# Mutating a nanobody against a TubC docking domain protein

An arginine stands amid acidic and aliphatic side chains on a helical surface of the target, a TubC N-terminal docking domain-containing protein from a Bacillota bacterium. All structures and binding effects here come from computation, and none is measured.

Target sequence: MVQLNAEDIIRGLKRLKSLAKQDILISSRAPDPELWLKTATARKEKYEALITLVEEHGVQRAYQIALDDYASLVALVPPDSDGSLTYAKGEEQALEIFFKTLGLNGDTLQDARSNRVEVGGA

Starting nanobody: QVKLQESGGGLVQPGESLTLSCAVSVRDLKINNMGWYRQAPGKQREMVASINYYGFTNYLDSVKGRFTVSRDNTKNTVKLQMNSLKPEDTAIYYCNALIREGSHYYDYWGQGTQVTVSS

A model of the two together, with the target as the first chain:
Amino acid sequence: MVQLNAEDIIRGLKRLKSLAKQDILISSRAPDPELWLKTATARKEKYEALITLVEEHGVQRAYQIALDDYASLVALVPPDSDGSLTYAKGEEQALEIFFKTLGLNGDTLQDARSNRVEVGGA
Amino acid sequence: QVKLQESGGGLVQPGESLTLSCAVSVRDLKINNMGWYRQAPGKQREMVASINYYGFTNYLDSVKGRFTVSRDNTKNTVKLQMNSLKPEDTAIYYCNALIREGSHYYDYWGQGTQVTVSS
């Protein structure tokens, strides 16, 4: 984990949330308004959850949960979305942007993906 | 109204195995993360193993390769297979469930089960 403290991380997440809120407000003017609204809403909501997770459970736990969530989304989101974005794609975008601001590299993300096991209850 | 019920603790000799199990009673809520924490006398509680809804796991470094966490999403159960147990593993083991409601994450804990490894 990088050496950033919780206050810096929350400040960054609040900025990202604000940008997502702006994208929601202007979505009606986008070339595909429904797509923009859905993905921007997903990003805003993911940043809200991350802020709360850091505030209530600490940076290290929040970071690990976010990393596992990202690995889950990349592994499970179908690549054949036929021109439409889903809510999950917005969540993936939010986490990619967040990790990029923390300076995470591809090796860290790949290690998280390798920790998956089969779960019961199909 | 979330209840966690642990089982499987006990006294064993070094090198032996135990399986801890925990059933989580919850209605209409997805359990984001399930797992196991432990606390030895005079120490802070530490995460031992966790598993999210989709099967992504994390382990305390000192237990990697010896302990295996698994979950069943239909039964809402989490298990910890503990192999090659060492005296250093002696602790109270707590089941944990992390449930997201809206933008908040709520921790729920079992009462704990004692694991004692002695020669």
């Amino acid at each position: 984990m990088v050496q950033l403290n919780a206050e810096d991380i929350i400040r960054g997440l609040k900025r990202l949330k604000s940008l997502a809120k702006q994208d929601i407000l202007i979505s009606s003017r986008a070339p595909d308004p429904e797509l923009w609204l859905k993905t921007a809403t997903a990003r805003k909501e993911k940043y809200e959850a991350l802020i709360t997770l850091v505030e209530e459970h600490g940076v290290q736990r929040a970071y690990q949960i976010a990393l596992d969530d990202y690995a889950s989304l990349v592994a499970l989101v179908p690549p054949d979305s036929d021109g439409s974005l889903t809510y999950a794609k917005g969540e993936e975008q939010a986490l990619e942007i967040f990790f990029k601001t923390l300076g995470l590299n591809g090796d860290t993300l790949q290690d998280a993906r390798s920790n998956r096991v089969e779960v019961g209850g199909a | 109204q979330v209840k966690l019920q642990e089982s499987g603790g006990g006294l064993v000799q070094p090198g032996e195995s135990l399986t801890l199990s925990c059933a989580v009673s919850v209605r209409d809520l997805k359990i984001n993360n399930m797992g196991w924490y432990r606390q030895a006398p005079g120490k802070q509680r530490e995460m031992v193993a966790s598993i999210n809804y989709y099967g992504f796991t994390n382990y305390l470094d000192s237990v990697k390769g010896r302990f295996t966490v698994s979950r069943d999403n239909t039964k809402n159960t989490v298990k910890l297979q503990m192999n090659s147990l060492k005296p250093e593993d002696t602790a109270i083991y707590y089941c944990n469930a992390l449930i997201r409601e809206g933008s908040h994450y709520y921790d729920y804990w079992g009462q704990g089960t004692q694991v004692t490894v002695s020669s």

Numbering is sequential along each chain, without an antibody scheme. At the start, the binder's CDR3 meets that arginine, target R61, and its neighbours, while CDR2 lies near target S72 and the C-terminal stretch. Each round mutates the reference, the best design so far.

## Round 1: G55→F/F56→E

Binder G55 pairs its backbone with target V117, and F56 rests against target A71, S72, R113 and R116. The change decreases predicted affinity, so the starting design remains the reference. No reliable pose emerges. Glutamate may be repelled by target D68, and replacing glycine may strain the loop.

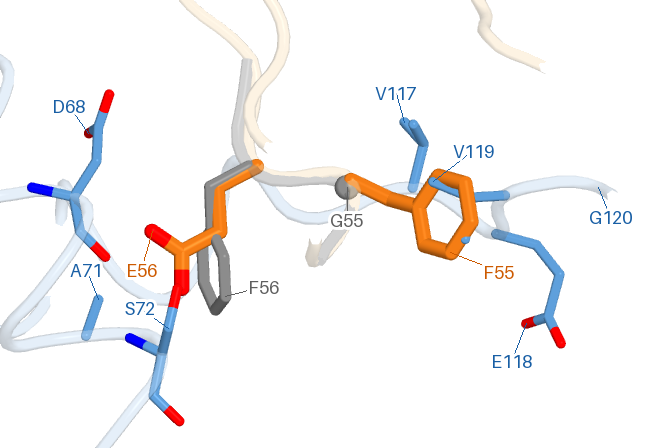
G55→F/F56→E overlaid on the reference pose near target D68, S72 and V117, with old side chains gray, new ones orange and target residues blue. Here and below, any dashes link polar atoms that lie close in one sampled model; the discussion ignores those that don't recur across predictions.

## Round 2: Y53→R/Y54→F/F56→Y

Binder Y53 grazes target V119, Y54 contacts target S72, L76 and R116, and F56 sits as before. The prediction is favorable, and this becomes the reference.

The pose shifts, and binder G55 and T57 lose their hydrogen bonds to the target's C-terminal stretch. R53 forms a salt bridge with target E91, despite target K46 nearby. F54 covers target S72, L73 and L76, and Y56 lies on target D68 and A71. The charge pair and nonpolar packing plausibly outweigh the losses, though no single mutation can take the credit.

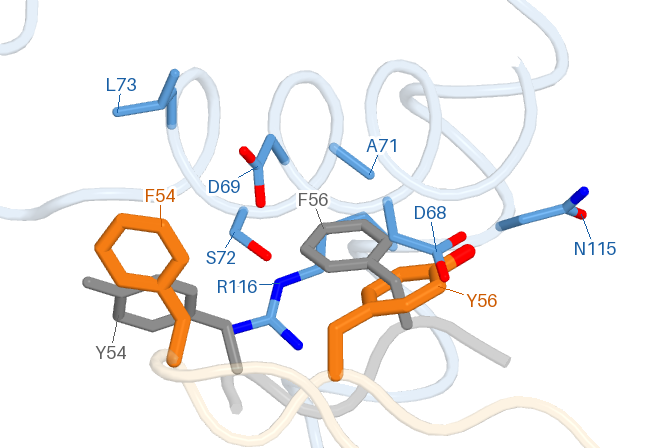
Y54→F/F56→Y beside target D68, A71, S72 and L73.

## Round 3: N58→D/Y105→H

Binder N58 hydrogen-bonds to target D68. Y105 lies across target A49, T52 and L53, with backbone hydrogen bonds to target E56 and H57. The variant is modelled as a far weaker binder and is dropped. Its placement is uncertain, but aspartate would face another acid, and histidine offers less nonpolar surface.

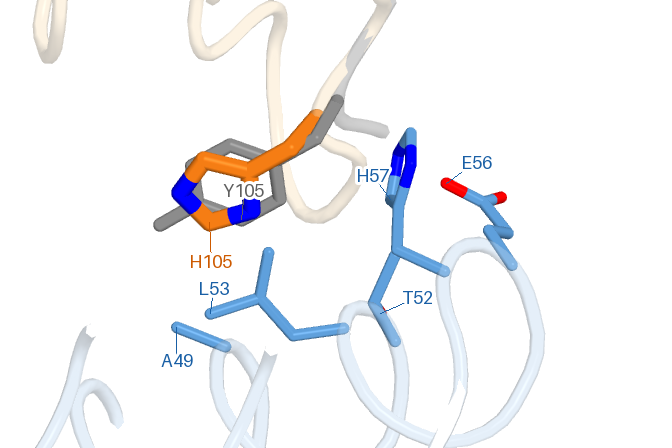
Y105→H overlaid on the reference pose near target A49, T52 and L53.

## Round 4: F54→Q/Y56→E/L98→S

Binder F54 covers the target's L73/L76 patch, Y56 meets target D68 and A71, and L98 leans on target H57 and R61. Computed affinity declines steeply from the reference, which stays. No dependable pose is found, perhaps because the packing side chains all give way to strongly polar ones.

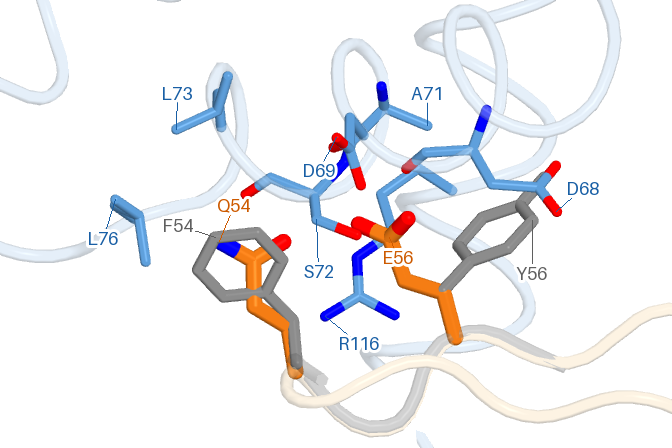
F54→Q/Y56→E overlaid on the reference pose near target D68, A71, L73 and L76.

## Round 5: N32→I/S103→E

Binder N32, in CDR1, only brushes target I65, as S103 does target T52. The pair is expected to make the binder superior to the reference and is carried forward. I32 still just reaches target I65, and E103 skims target T52 and E56. Binder N96 gains a hydrogen bond to target R61, but the mutated residues' own contacts do not explain the improvement.

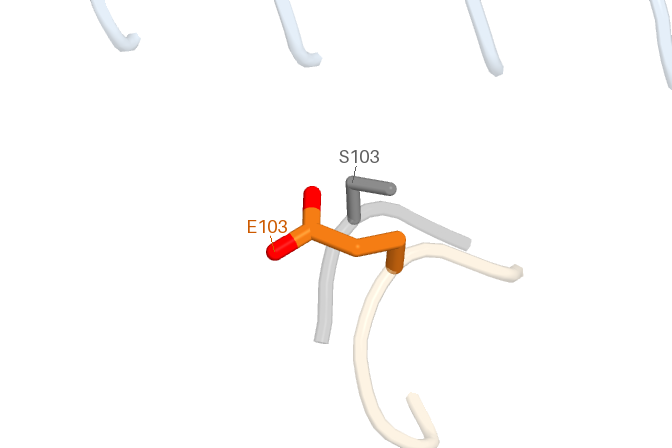
S103→E, with no target residue close enough to draw.

## Round 6: F54→V/L98→K

Binder F54 sits on target S72, L73 and L76, and L98 on target H57. The change greatly decreases predicted affinity and is discarded. The model cannot place this variant securely. Valine may be too short for the leucine patch, and lysine would bring positive charge near target R61.

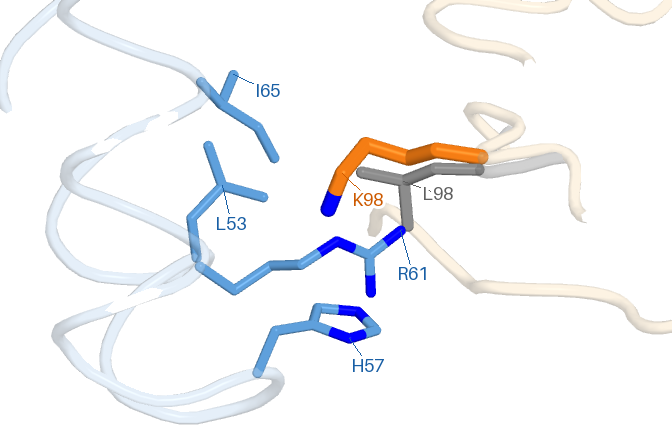
L98→K overlaid on the reference pose near target L53, H57, R61 and I65.

## Round 7: Y56→H/L98→Y

Binder Y56 contacts target D68 and A71, while L98 contacts target H57. The prediction is strongly unfavorable, and the reference holds. With the pose unresolved, any reason is tentative: tyrosine may crowd position 98, and histidine may be too polar beside target A71.

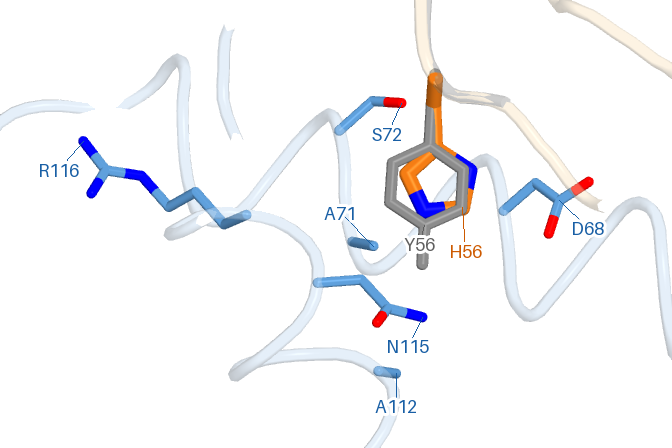
Y56→H overlaid on the reference pose near target D68, A71 and S72.

## Round 8: Y56→L/Y105→F

Binder Y56 rests on target D68 and A71, and Y105 on target A49, T52 and L53. The variant is a stronger binder in the prediction and becomes the reference.

L56 keeps the tyrosine's partners and adds target S72. F105 preserves both the packing and the backbone hydrogen bonds, suggesting that neither hydroxyl is needed. The gain comes even though binder N96 and D107 lose hydrogen bonds to target R61 and H57, respectively.

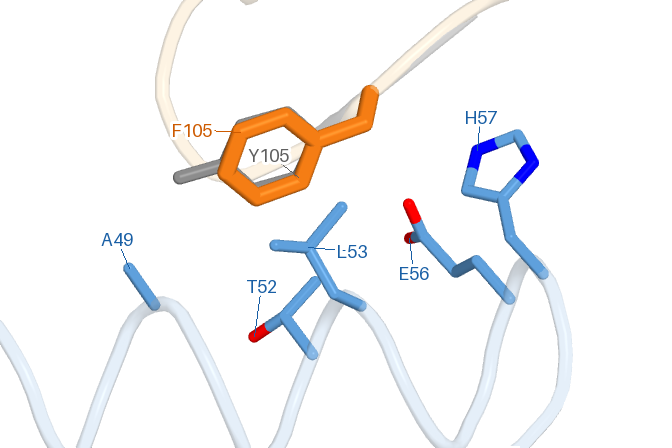
Y105→F against target A49, T52, L53, E56 and H57.

## Round 9: N52→R/Y59→L

Binder N52 hydrogen-bonds to target S72 and the backbone of target D68, while Y59 has no lasting contact. Modelled affinity falls far below the reference, which is retained. No clear pose results. Arginine is probably too long to reproduce asparagine's bonds, though an indirect effect of Y59→L remains possible.

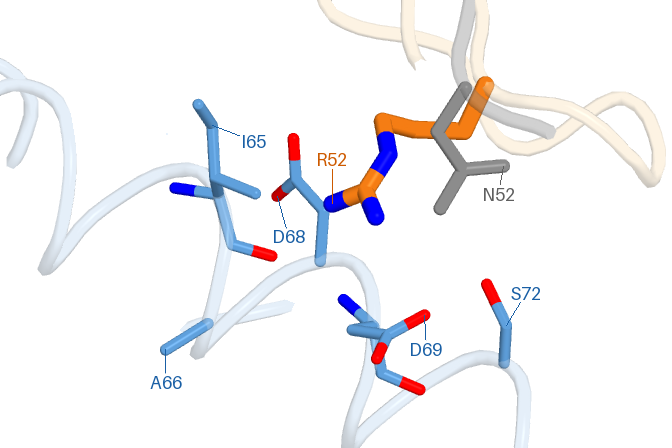
N52→R overlaid on the reference pose near target D68, D69 and S72.

## Round 10: L56→W/N58→Y

Binder L56 fits against target D68, A71 and S72, and N58 hydrogen-bonds to the same aspartate. The pair is predicted to make the binder far inferior and is set aside. The pose is indeterminate. These large rings may overfill the space around target D68 and forfeit the amide's bond.

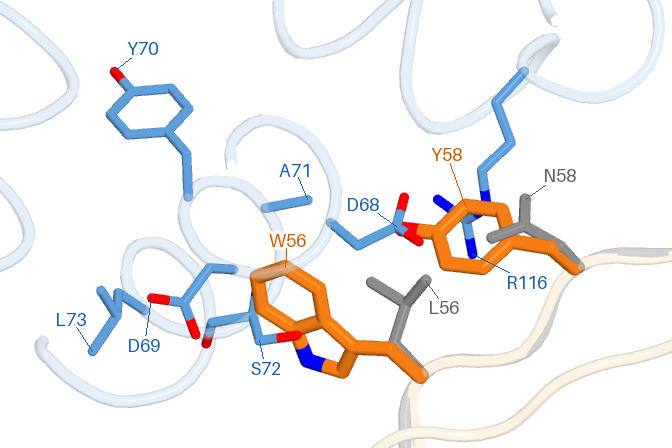
L56→W/N58→Y overlaid on the reference pose near target D68, A71 and S72.

## Round 11: F54→H/F105→Y

Binder F54 covers target S72, L73 and L76, and F105 covers target A49, T52 and L53. The change sharply decreases computed affinity, so both phenylalanines stay. H54 loses target L73, and Y105 loses target A49. Since earlier references tolerate Y105, the smaller, more polar ring at 54 is the likelier cause, although it is not tested alone.

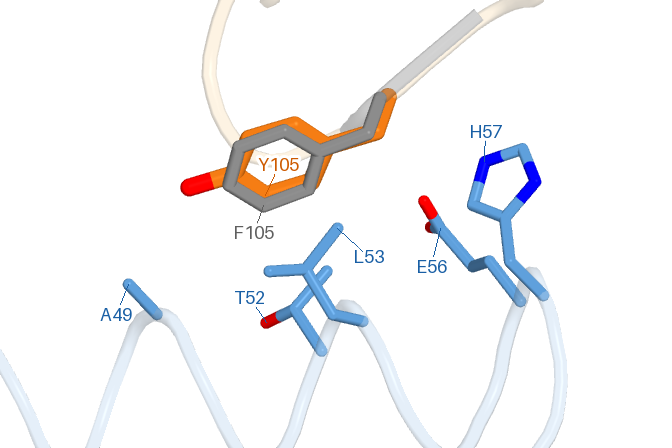
F105→Y beside target A49, T52 and L53.

## Round 12: R53→D/R100→N/D107→Q

Binder R53 now forms salt bridges with target D69 and E91, as D107 does with target R61. R100 grazes target A49. The computed effect is highly unfavorable, and the reference stands. No trustworthy pose appears. Aspartate at 53 would turn attraction into repulsion, and neutral glutamine cannot sustain a salt bridge.

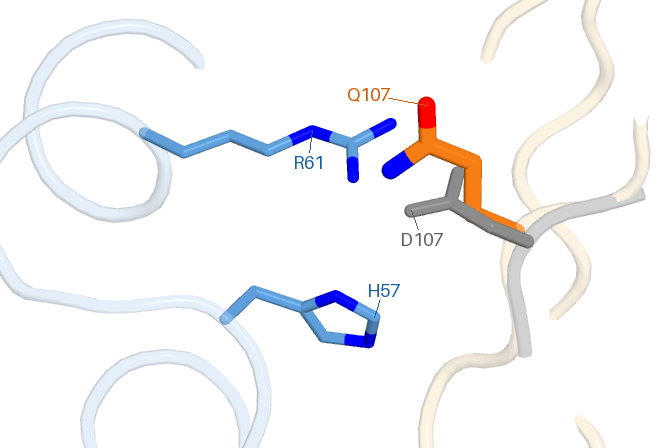
D107→Q overlaid on the reference pose near target H57 and R61.

## Round 13: L98→M/Y106→L

Binder L98 presses against target H57 and R61, while Y106 only skims that histidine. The variant is predicted to be a weaker binder and is not kept. M98 holds leucine's contacts and adds target L53 and I65, and L106 remains marginal. These contacts do not explain the decline; methionine's flexibility or altered loop support might.

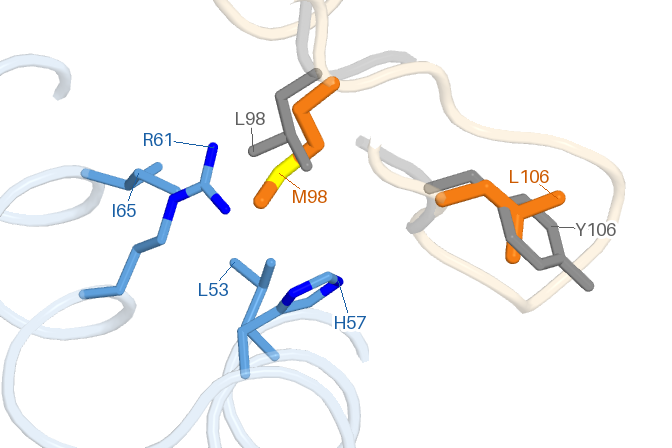
L98→M/Y106→L beside target L53, H57, R61 and I65.

## Round 14: I32→F/H104→R

Binder I32 brushes target I65, and H104 both rests on and hydrogen-bonds to target E56. Predicted affinity shows a large decline, leaving the reference in place.

F32 lies against target I65 and D69, and R104 forms a salt bridge with target E56. However, binder L56, L98 and F105 lose their packing with target A71, R61 and T52, respectively, and binder E103 approaches the like-charged target E48. The larger side chains may gain local contacts by unseating the wider interface.

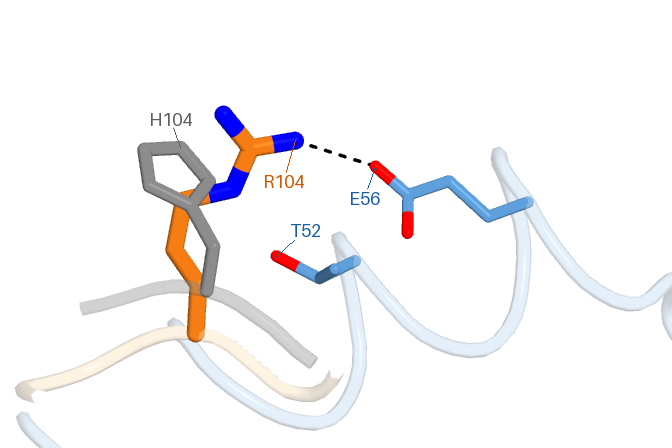
H104→R near target T52 and E56, with the old binder overlaid on the new pose.

## Round 15: F54→S/D107→Y

Binder F54 occupies the target's leucine patch, and D107 pairs with target R61. The mutations are expected to leave the binder far inferior and are dropped. It adopts a different pose, in which S54 has no stable contact and Y107 engages target N115 and R116. Removing an anchor from both CDR2 and CDR3 probably undoes the original arrangement.

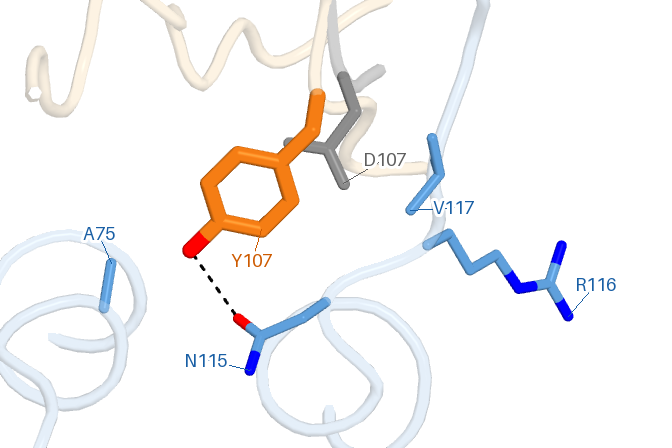
D107→Y near target N115 and R116, with the old binder overlaid on the new pose.

## Round 16: R53→L/L98→Y/R100→W

Binder R53 pairs with target D69 and E91, L98 meets target H57 and R61, and R100 just reaches target A49. The change greatly decreases modelled affinity and is rejected. No convincing pose forms. Leucine cannot replace the salt bridges, and the added rings may crowd CDR3.

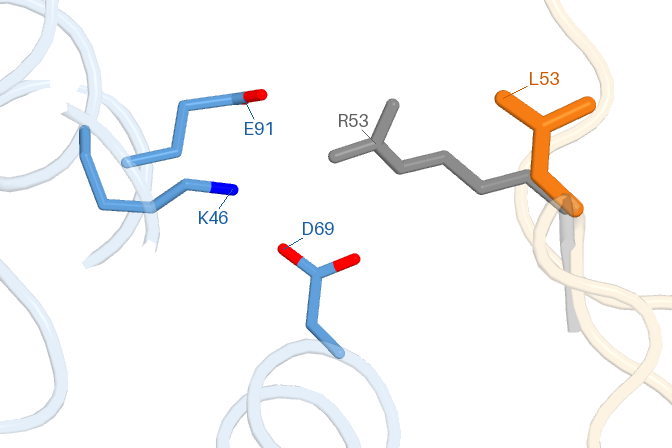
R53→L overlaid on the reference pose near target K46, D69 and E91.

## The resulting design and what the target wants

The best design comes from round 8. It carries N32→I/Y53→R/Y54→F/F56→L/S103→E/Y105→F and is predicted to bind far better than the start, through a confidently modelled interface.

Final sequence: QVKLQESGGGLVQPGESLTLSCAVSVRDLKIINMGWYRQAPGKQREMVASINRFGLTNYLDSVKGRFTVSRDNTKNTVKLQMNSLKPEDTAIYYCNALIREGEHFYDYWGQGTQVTVSS

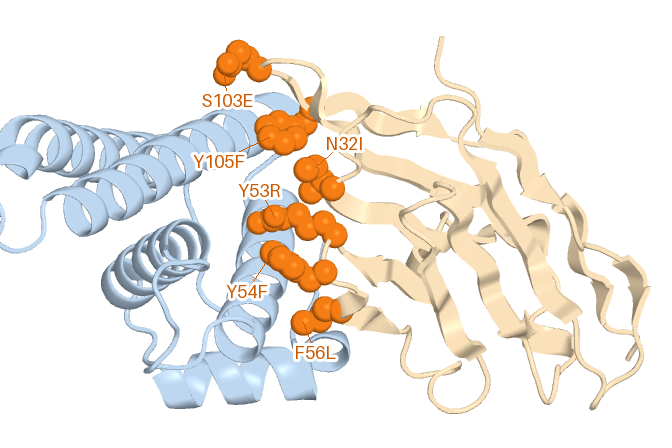
The whole final complex, with the target pale blue, the binder pale orange and side chains that differ from the start as orange spheres.

The predictions favor nonpolar packing flanked by matched polar groups, although every round combines mutations, so preferences at single positions are inferences. In CDR2, they favor phenylalanine at 54 on target L73 and L76, leucine at 56 on target A71 and S72, and arginine at 53 facing target D69 and E91. Compact amides at 52 and 58 supply hydrogen bonds around target D68.

In CDR3, they favor phenylalanine at 105 over target A49, T52 and L53, leucine at 98 against target H57, histidine at 104 beside target E56, and aspartate at 107 opposite target R61.

They disfavor acids at binder positions 53, 56 and 58, small or polar replacements at 54, bulkier residues at 52, 58 and 98, and loss of the charge at 107. New contacts appear to be worth little when they displace the existing packing.